Interviewer: Which residue stands out at this site?

Designer: A methionine on one of the target's helices, a flexible, greasy side chain with charged residues nearby. The target is the C-terminal domain of a bacterial transketolase. Every structure and binding outcome here is a computational estimate, and none has been measured.

Interviewer: The target sequence is: MLRDGSDVTIIANGTLTHRAMKAAEILAADGIEARVLNMASVRPIDEEAIIAAAKETGAIVTCEEHTIFGGLGSAVAEVVTENAPVLMKRLGVPGIFPPTGSANFLLDEFGMSPEGIAMTATGLIKRKS

The starting design, an 81-residue minibinder, is: SLEEELIKAIEYYENKGYPVTYIKNEIKETLREIREEGPSKALKALLNIATRYLTRFIVKSEEEKEKIKKLTKKIIEELFN

A model of the two together, with the target as the first chain:
Amino acid sequence: MLRDGSDVTIIANGTLTHRAMKAAEILAADGIEARVLNMASVRPIDEEAIIAAAKETGAIVTCEEHTIFGGLGSAVAEVVTENAPVLMKRLGVPGIFPPTGSANFLLDEFGMSPEGIAMTATGLIKRKS
Amino acid sequence: SLEEELIKAIEYYENKGYPVTYIKNEIKETLREIREEGPSKALKALLNIATRYLTRFIVKSEEEKEKIKKLTKKIIEELFN
């Protein structure tokens, strides 16, 4: 657990961990305390940490550099739906090479900038209240 | 109104094909919820984050950035104080 928090959980792997921590800082500026988990391994995935995060924060955002199909977000969703269902949003690359000239913009469109992650998390917090 | 001015500014970019429809809709819903149910830190955070995103990644003109920042600041001041 890279950061504790009770308002929402952000789960990231790889280079997106830094962006997730930046998103947590953005949220903290407005009084929102995000938990940040680094999932270094999808096999095996840390099911206990996921279940605790779901129960203790009530909303989960996952962030991965790969397509959301068959990746971190899917593994987390399987644990959550069977054990502690909460609102969840998966952020990742769509599996198609991004268009030239707008790579950072497309990443923001998929919500993987620190601002995009923070906005996604805030949207879930609004919906669970 | 300040809200109408902000939404029009976002619609300008939406009409040019920028992916701001989700942000536009979230802002509209947030402003409605603040007026009907009162402010909250999540609603304030959403407005601030949306403005940060728009001014860093969508809007390129410094004049347009400042206009959006000022609109958001005034809206927050009216609704939260």

How do they meet?

Designer: Mostly through the binder's third helix. Its I49 rests against that methionine, the target's M119, along with I26, E115 and A118. Toward one end, the helix reaches the target's D30, G31 and K126. Toward the other, its R52 and R56 form salt bridges with the target's E115.

Interviewer: Trial 1 makes the substitutions L43F and K44D in that helix. Binder L43 lies against target K126, while K44 has no steady partner. What happens?

Designer: Predicted affinity falls sharply, and the variant cannot be placed reliably. An aspartate near the target's D30 could be repelled, but the two substitutions cannot be judged separately.

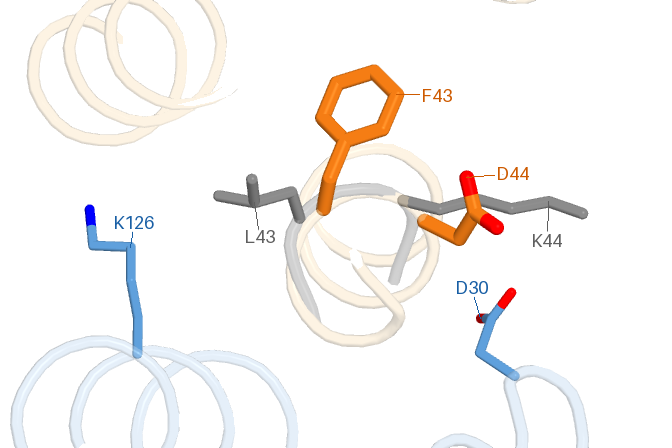
L43F and K44D are overlaid on the earlier pose near D30 and K126, with old side chains gray, new ones orange and target residues blue. These views use one predicted model apiece and draw its polar contacts as dashes; some don't hold up in repeat predictions, and the text doesn't count them.

Interviewer: Trial 2 combines R52N and Y53N. Binder R52 touches target I26 and pairs with E115, and Y53 leans on D108 and E115.

Designer: Predicted binding is much weaker, with no dependable pose. Asparagine is short and neutral, so the pair probably gives up both a salt bridge and a broad aromatic surface.

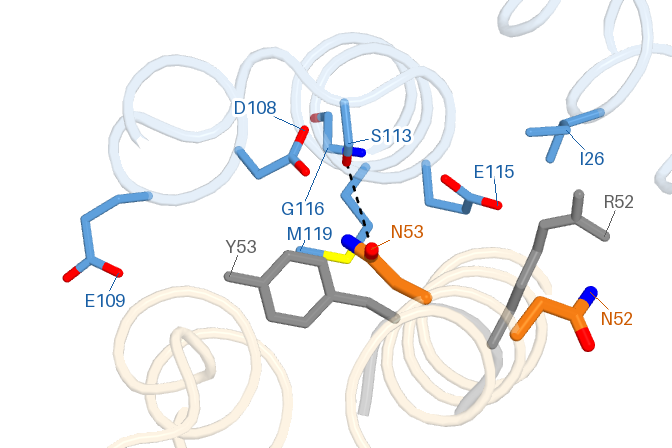
R52N and Y53N are shown with target residues including I26, D108, E115 and M119.

Interviewer: And trial 3, R52N alone, changing only the partner of target I26 and E115?

Designer: It is predicted to bind worse than the start, though less drastically than the pair. Its placement is uncertain too. Arginine plausibly suits this spot because its long stem can cover isoleucine while its charged tip meets glutamate.

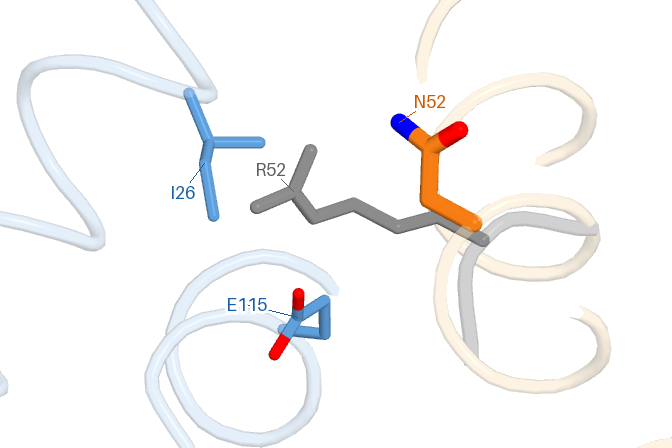
R52N is shown beside target I26 and E115.

Interviewer: Trial 4 is Y18W, at a binder loop residue with no consistent target contact.

Designer: Predicted binding is reduced, and no trustworthy pose emerges. The contacts don't explain why.

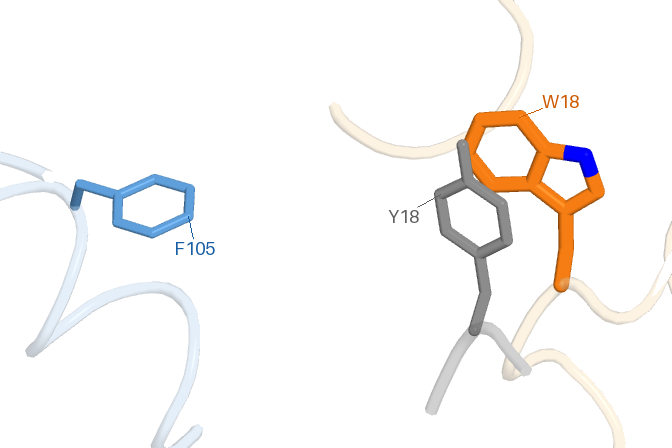
Y18W is shown near target F105.

Interviewer: What about E26W in trial 5? That glutamate, on the binder's second helix, forms a salt bridge with target K126.

Designer: Predicted affinity falls, and the binder's position becomes unclear. Tryptophan cannot supply the negative charge, and its bulk may be hard to accommodate.

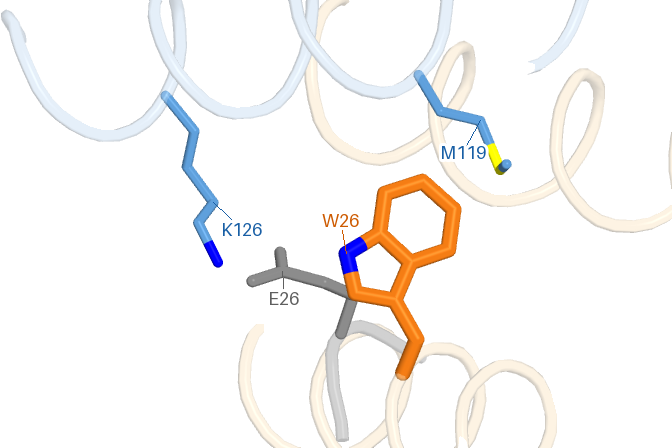
E26W is shown with target M119 and K126.

Interviewer: Trial 6 pairs K41N with I49V. Binder K41 touches target G31 and hydrogen-bonds to its backbone, while I49 occupies the patch around M119.

Designer: This variant is predicted to bind worse, again without a reliable pose. Both side chains get shorter, so lost reach, a looser hydrophobic fit or both could be responsible.

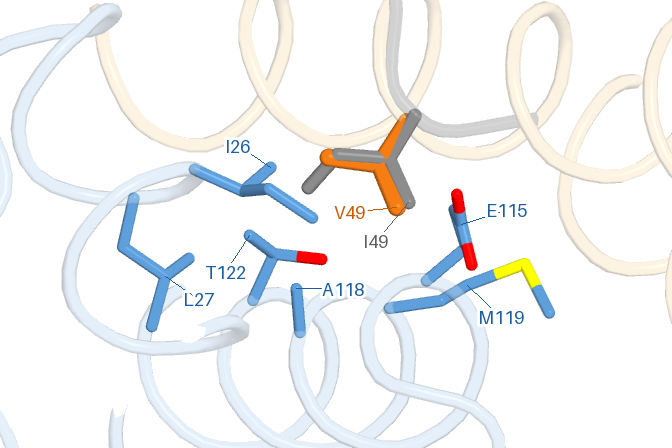
I49V is shown among target I26, L27, E115, A118, M119 and T122.

Interviewer: Trial 7 brings L46Q to the third helix, where the leucine rests on target T122.

Designer: Predicted binding is far stronger, and this becomes the current lead. Binder Q46 lies against target M119, T122 and K126 and hydrogen-bonds to T122, although binder F57 loses its contact with E115. Glutamine seems to fit this partly polar surface, offering carbons for packing and an amide for the threonine hydroxyl.

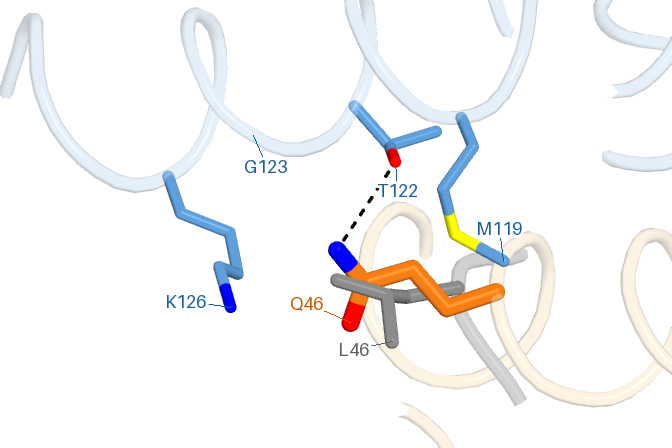
L46Q is shown with target M119, T122, G123 and K126.

Interviewer: Trial 8 puts K44L into that lead. The binder's lysine only grazes target D30.

Designer: Predicted affinity falls steeply. The leucine finds no lasting partner and the pose shifts: binder P19 gains contact with target F105, D108 and E109, while K41 leaves G31 and Q46 leaves K126. A positive charge near D30 may help position the helix even with little direct contact.

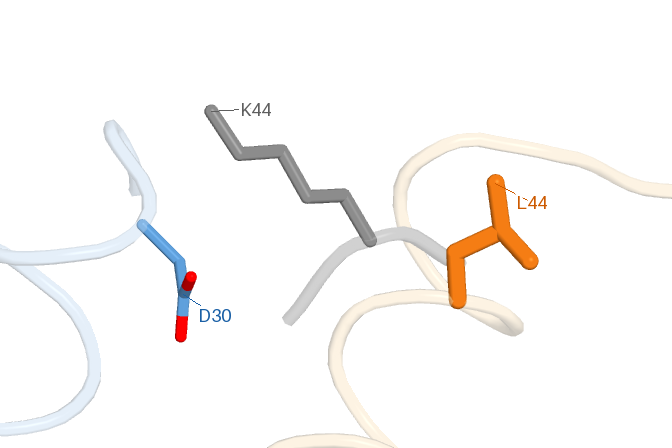
K44L is shown beside target D30.

Interviewer: Trial 9 is Q46A, replacing the glutamine that spans target M119, T122 and K126.

Designer: Predicted binding is weaker, so Q46 stays. Alanine touches only M119, and binder L43 also loses K126. Since both leucine and alanine fare worse here, glutamine's combination of reach and hydrogen bonding probably matters.

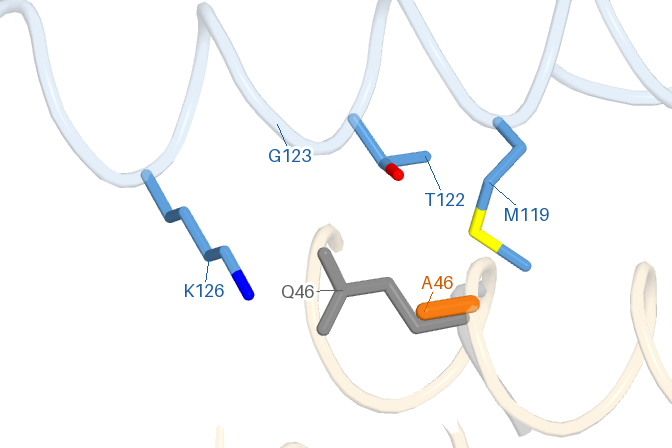
Q46A is shown with target M119, T122, G123 and K126.

Interviewer: Trial 10 combines L43H and K44R, at the binder positions that lie on target K126 and brush D30, respectively.

Designer: Predicted binding is improved, and both substitutions enter the current lead. H43 keeps the K126 contact, and binder A42 joins it. R44 forms a salt bridge with D30 and a hydrogen bond to its backbone. Arginine's broad, charged tip is an appealing explanation, but neither substitution is tested alone.

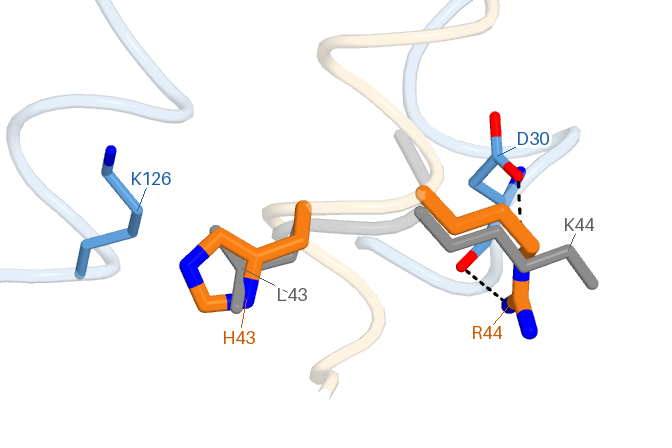
L43H and K44R are shown with target D30 and K126.

Interviewer: Trial 11 is I23F, on the binder's second helix. In the current lead, that isoleucine touches target F110.

Designer: Predicted affinity rises, and F23 is carried forward. The ring settles against target E115 and M119. Binder Y22 moves from F110 to M119, binder E26 also reaches M119, and E33 gains contact with K126. The larger side chain appears to help the second helix enclose the methionine.

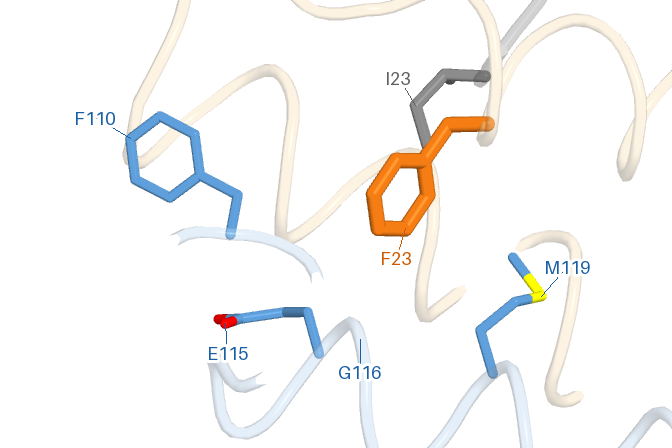
I23F is shown with target F110, E115, G116 and M119.

Interviewer: In trial 12, N48R replaces a binder asparagine that hydrogen-bonds to target D30.

Designer: The design is predicted to bind worse than the current lead. Yet R48 touches D30 and forms a salt bridge with it, so the contacts alone don't account for the result. With binder R44 already there, another arginine may be a poor trade for a compact hydrogen bond.

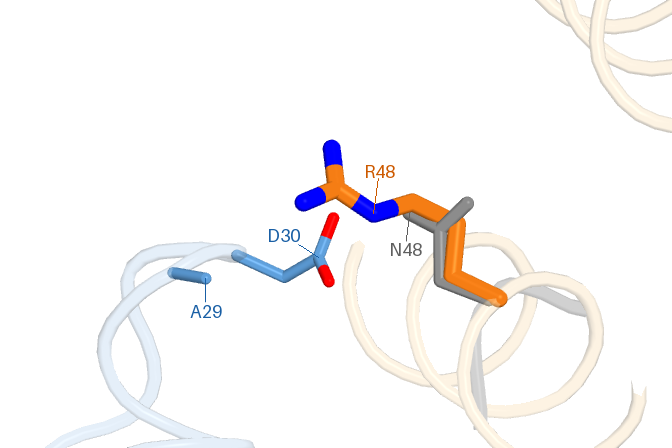
N48R is shown near target A29 and D30.

Interviewer: Trial 13 is F57K. The binder's phenylalanine now sits against target F110.

Designer: Predicted binding is reduced. K57 pairs with target D108, and binder P19 and Y22 pick up contacts, but R44 loses its bonds to D30 and R56 its salt bridge to E115. The new charge pair apparently cannot repay those losses and the missing aromatic contact.

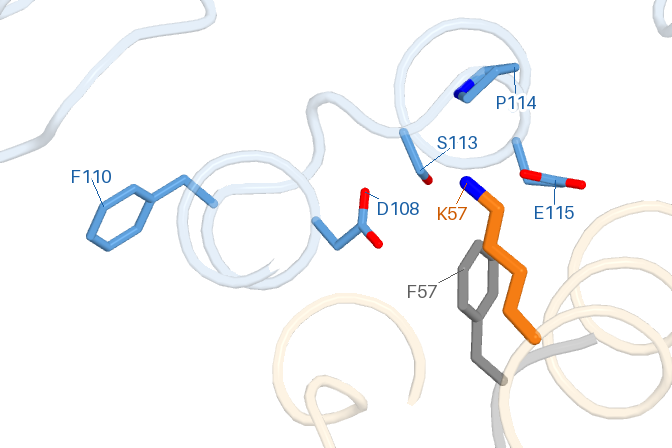
F57K is shown with target D108, F110, S113, P114 and E115.

Interviewer: Trial 14 makes Y53K, where the binder's tyrosine covers target F110 and E115.

Designer: There is a large fall in predicted affinity. Lysine touches E115 without forming a salt bridge and misses F110. Binder H43 regains K126, but Y22 and F23 both leave M119, and F23 leaves E115 too. The tyrosine ring may support the neighboring packing as well as its own.

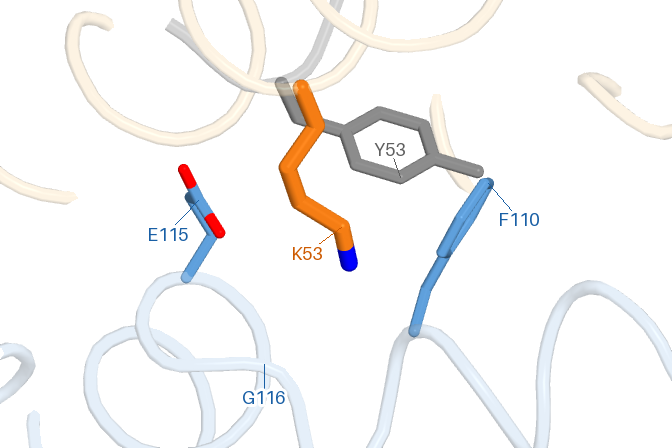
Y53K is shown with target F110, E115 and G116.

Interviewer: Trial 15 is A45S, adding a hydroxyl to a binder alanine that lies against target D30.

Designer: Predicted binding is much weaker. Serine does hydrogen-bond to D30, but binder K41 loses G31 and E33 loses its packing against K126, while P19 gains F105, D108 and E109. Accommodating the hydroxyl may disturb how the helix sits, and serine also favors helices less than alanine does.

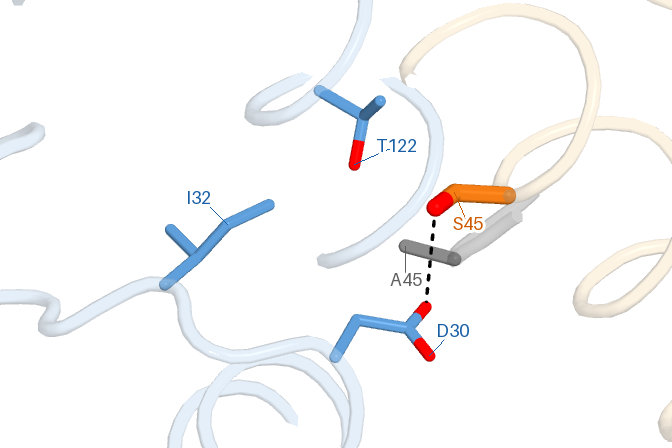
A45S is shown with target D30, I32 and T122.

Interviewer: What does R44V do in trial 16? The binder's arginine engages both the side chain and the backbone of target D30.

Designer: That variant is predicted to bind far worse. Valine makes no steady target contact, and binder P19 gains only E109. Together with K44L, this suggests that position 44 needs a long, positive side chain.

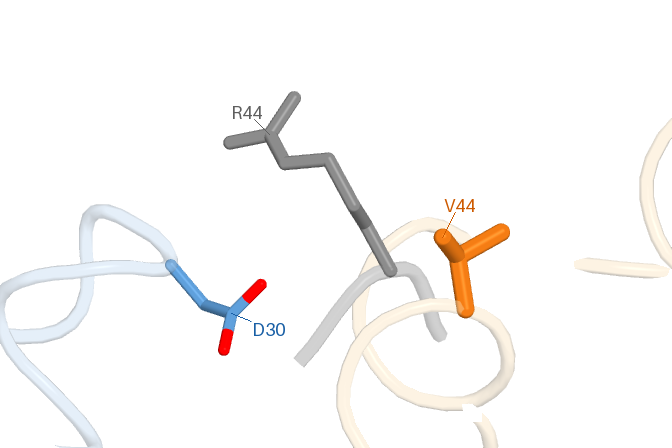
R44V is shown beside target D30.

Interviewer: Trial 17 is E33A, on the second helix, where the binder's glutamate lies against target K126 and forms a salt bridge.

Designer: Predicted affinity falls. Alanine has no stable contact with the target, and although binder H43 touches K126 again, that probably cannot replace the charge pair.

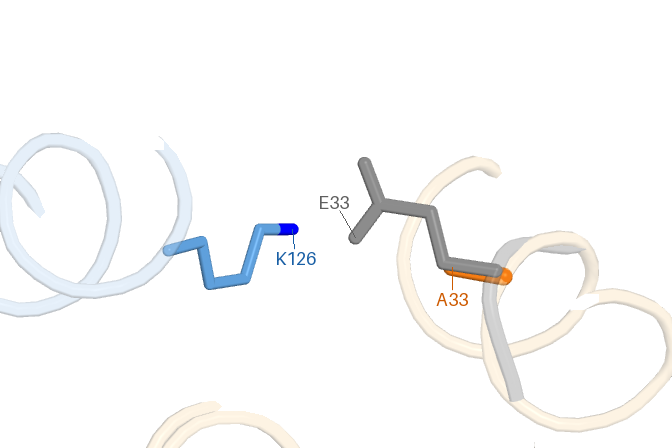
E33A is shown beside target K126.

Interviewer: So which design is best overall?

Designer: The lead from trial 11, carrying I23F, L43H, K44R and L46Q. It is predicted to bind far better than the start, and its interface is modelled with confidence. Its sequence is: SLEEELIKAIEYYENKGYPVTYFKNEIKETLREIREEGPSKAHRAQLNIATRYLTRFIVKSEEEKEKIKKLTKKIIEELFN

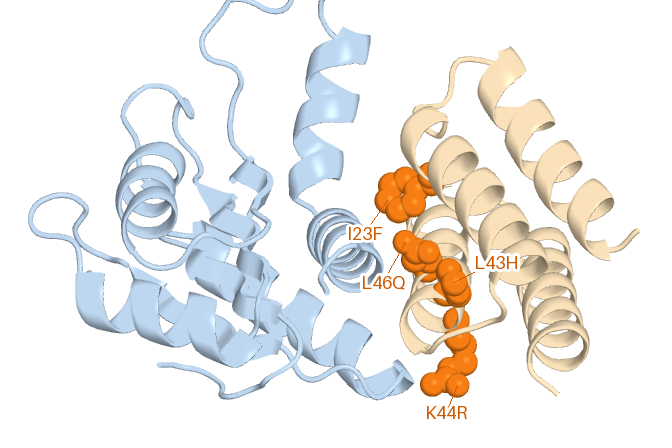
The final complex is shown with the target pale blue, the binder pale orange and the side chains that differ from the start as orange spheres.

Interviewer: What does this target want from a binder?

Designer: The predictions favor hydrophobic cover around the target's M119, from binder F23, Y22 and I49, and aromatic rings at binder positions 53 and 57 against the target's F110. Beside that patch, they favor glutamine at binder position 46, which in the final model hydrogen-bonds to both T122 and K126.

Around the edges, they favor complementary charges: binder R52 and R56 for target E115, binder E33 for K126, and a long, positive residue at binder position 44 for D30. Binder K41 holds the backbone of target G31, while A45 and N48 give D30 compact neighbors.

They argue against short or hydrophobic replacements for those charged residues, tryptophan at binder position 18 or 26, and lysine in place of the rings at 53 and 57. Nor is an extra polar bond enough: S45, R48 and K57 each make one with the target, and each is predicted to weaken binding.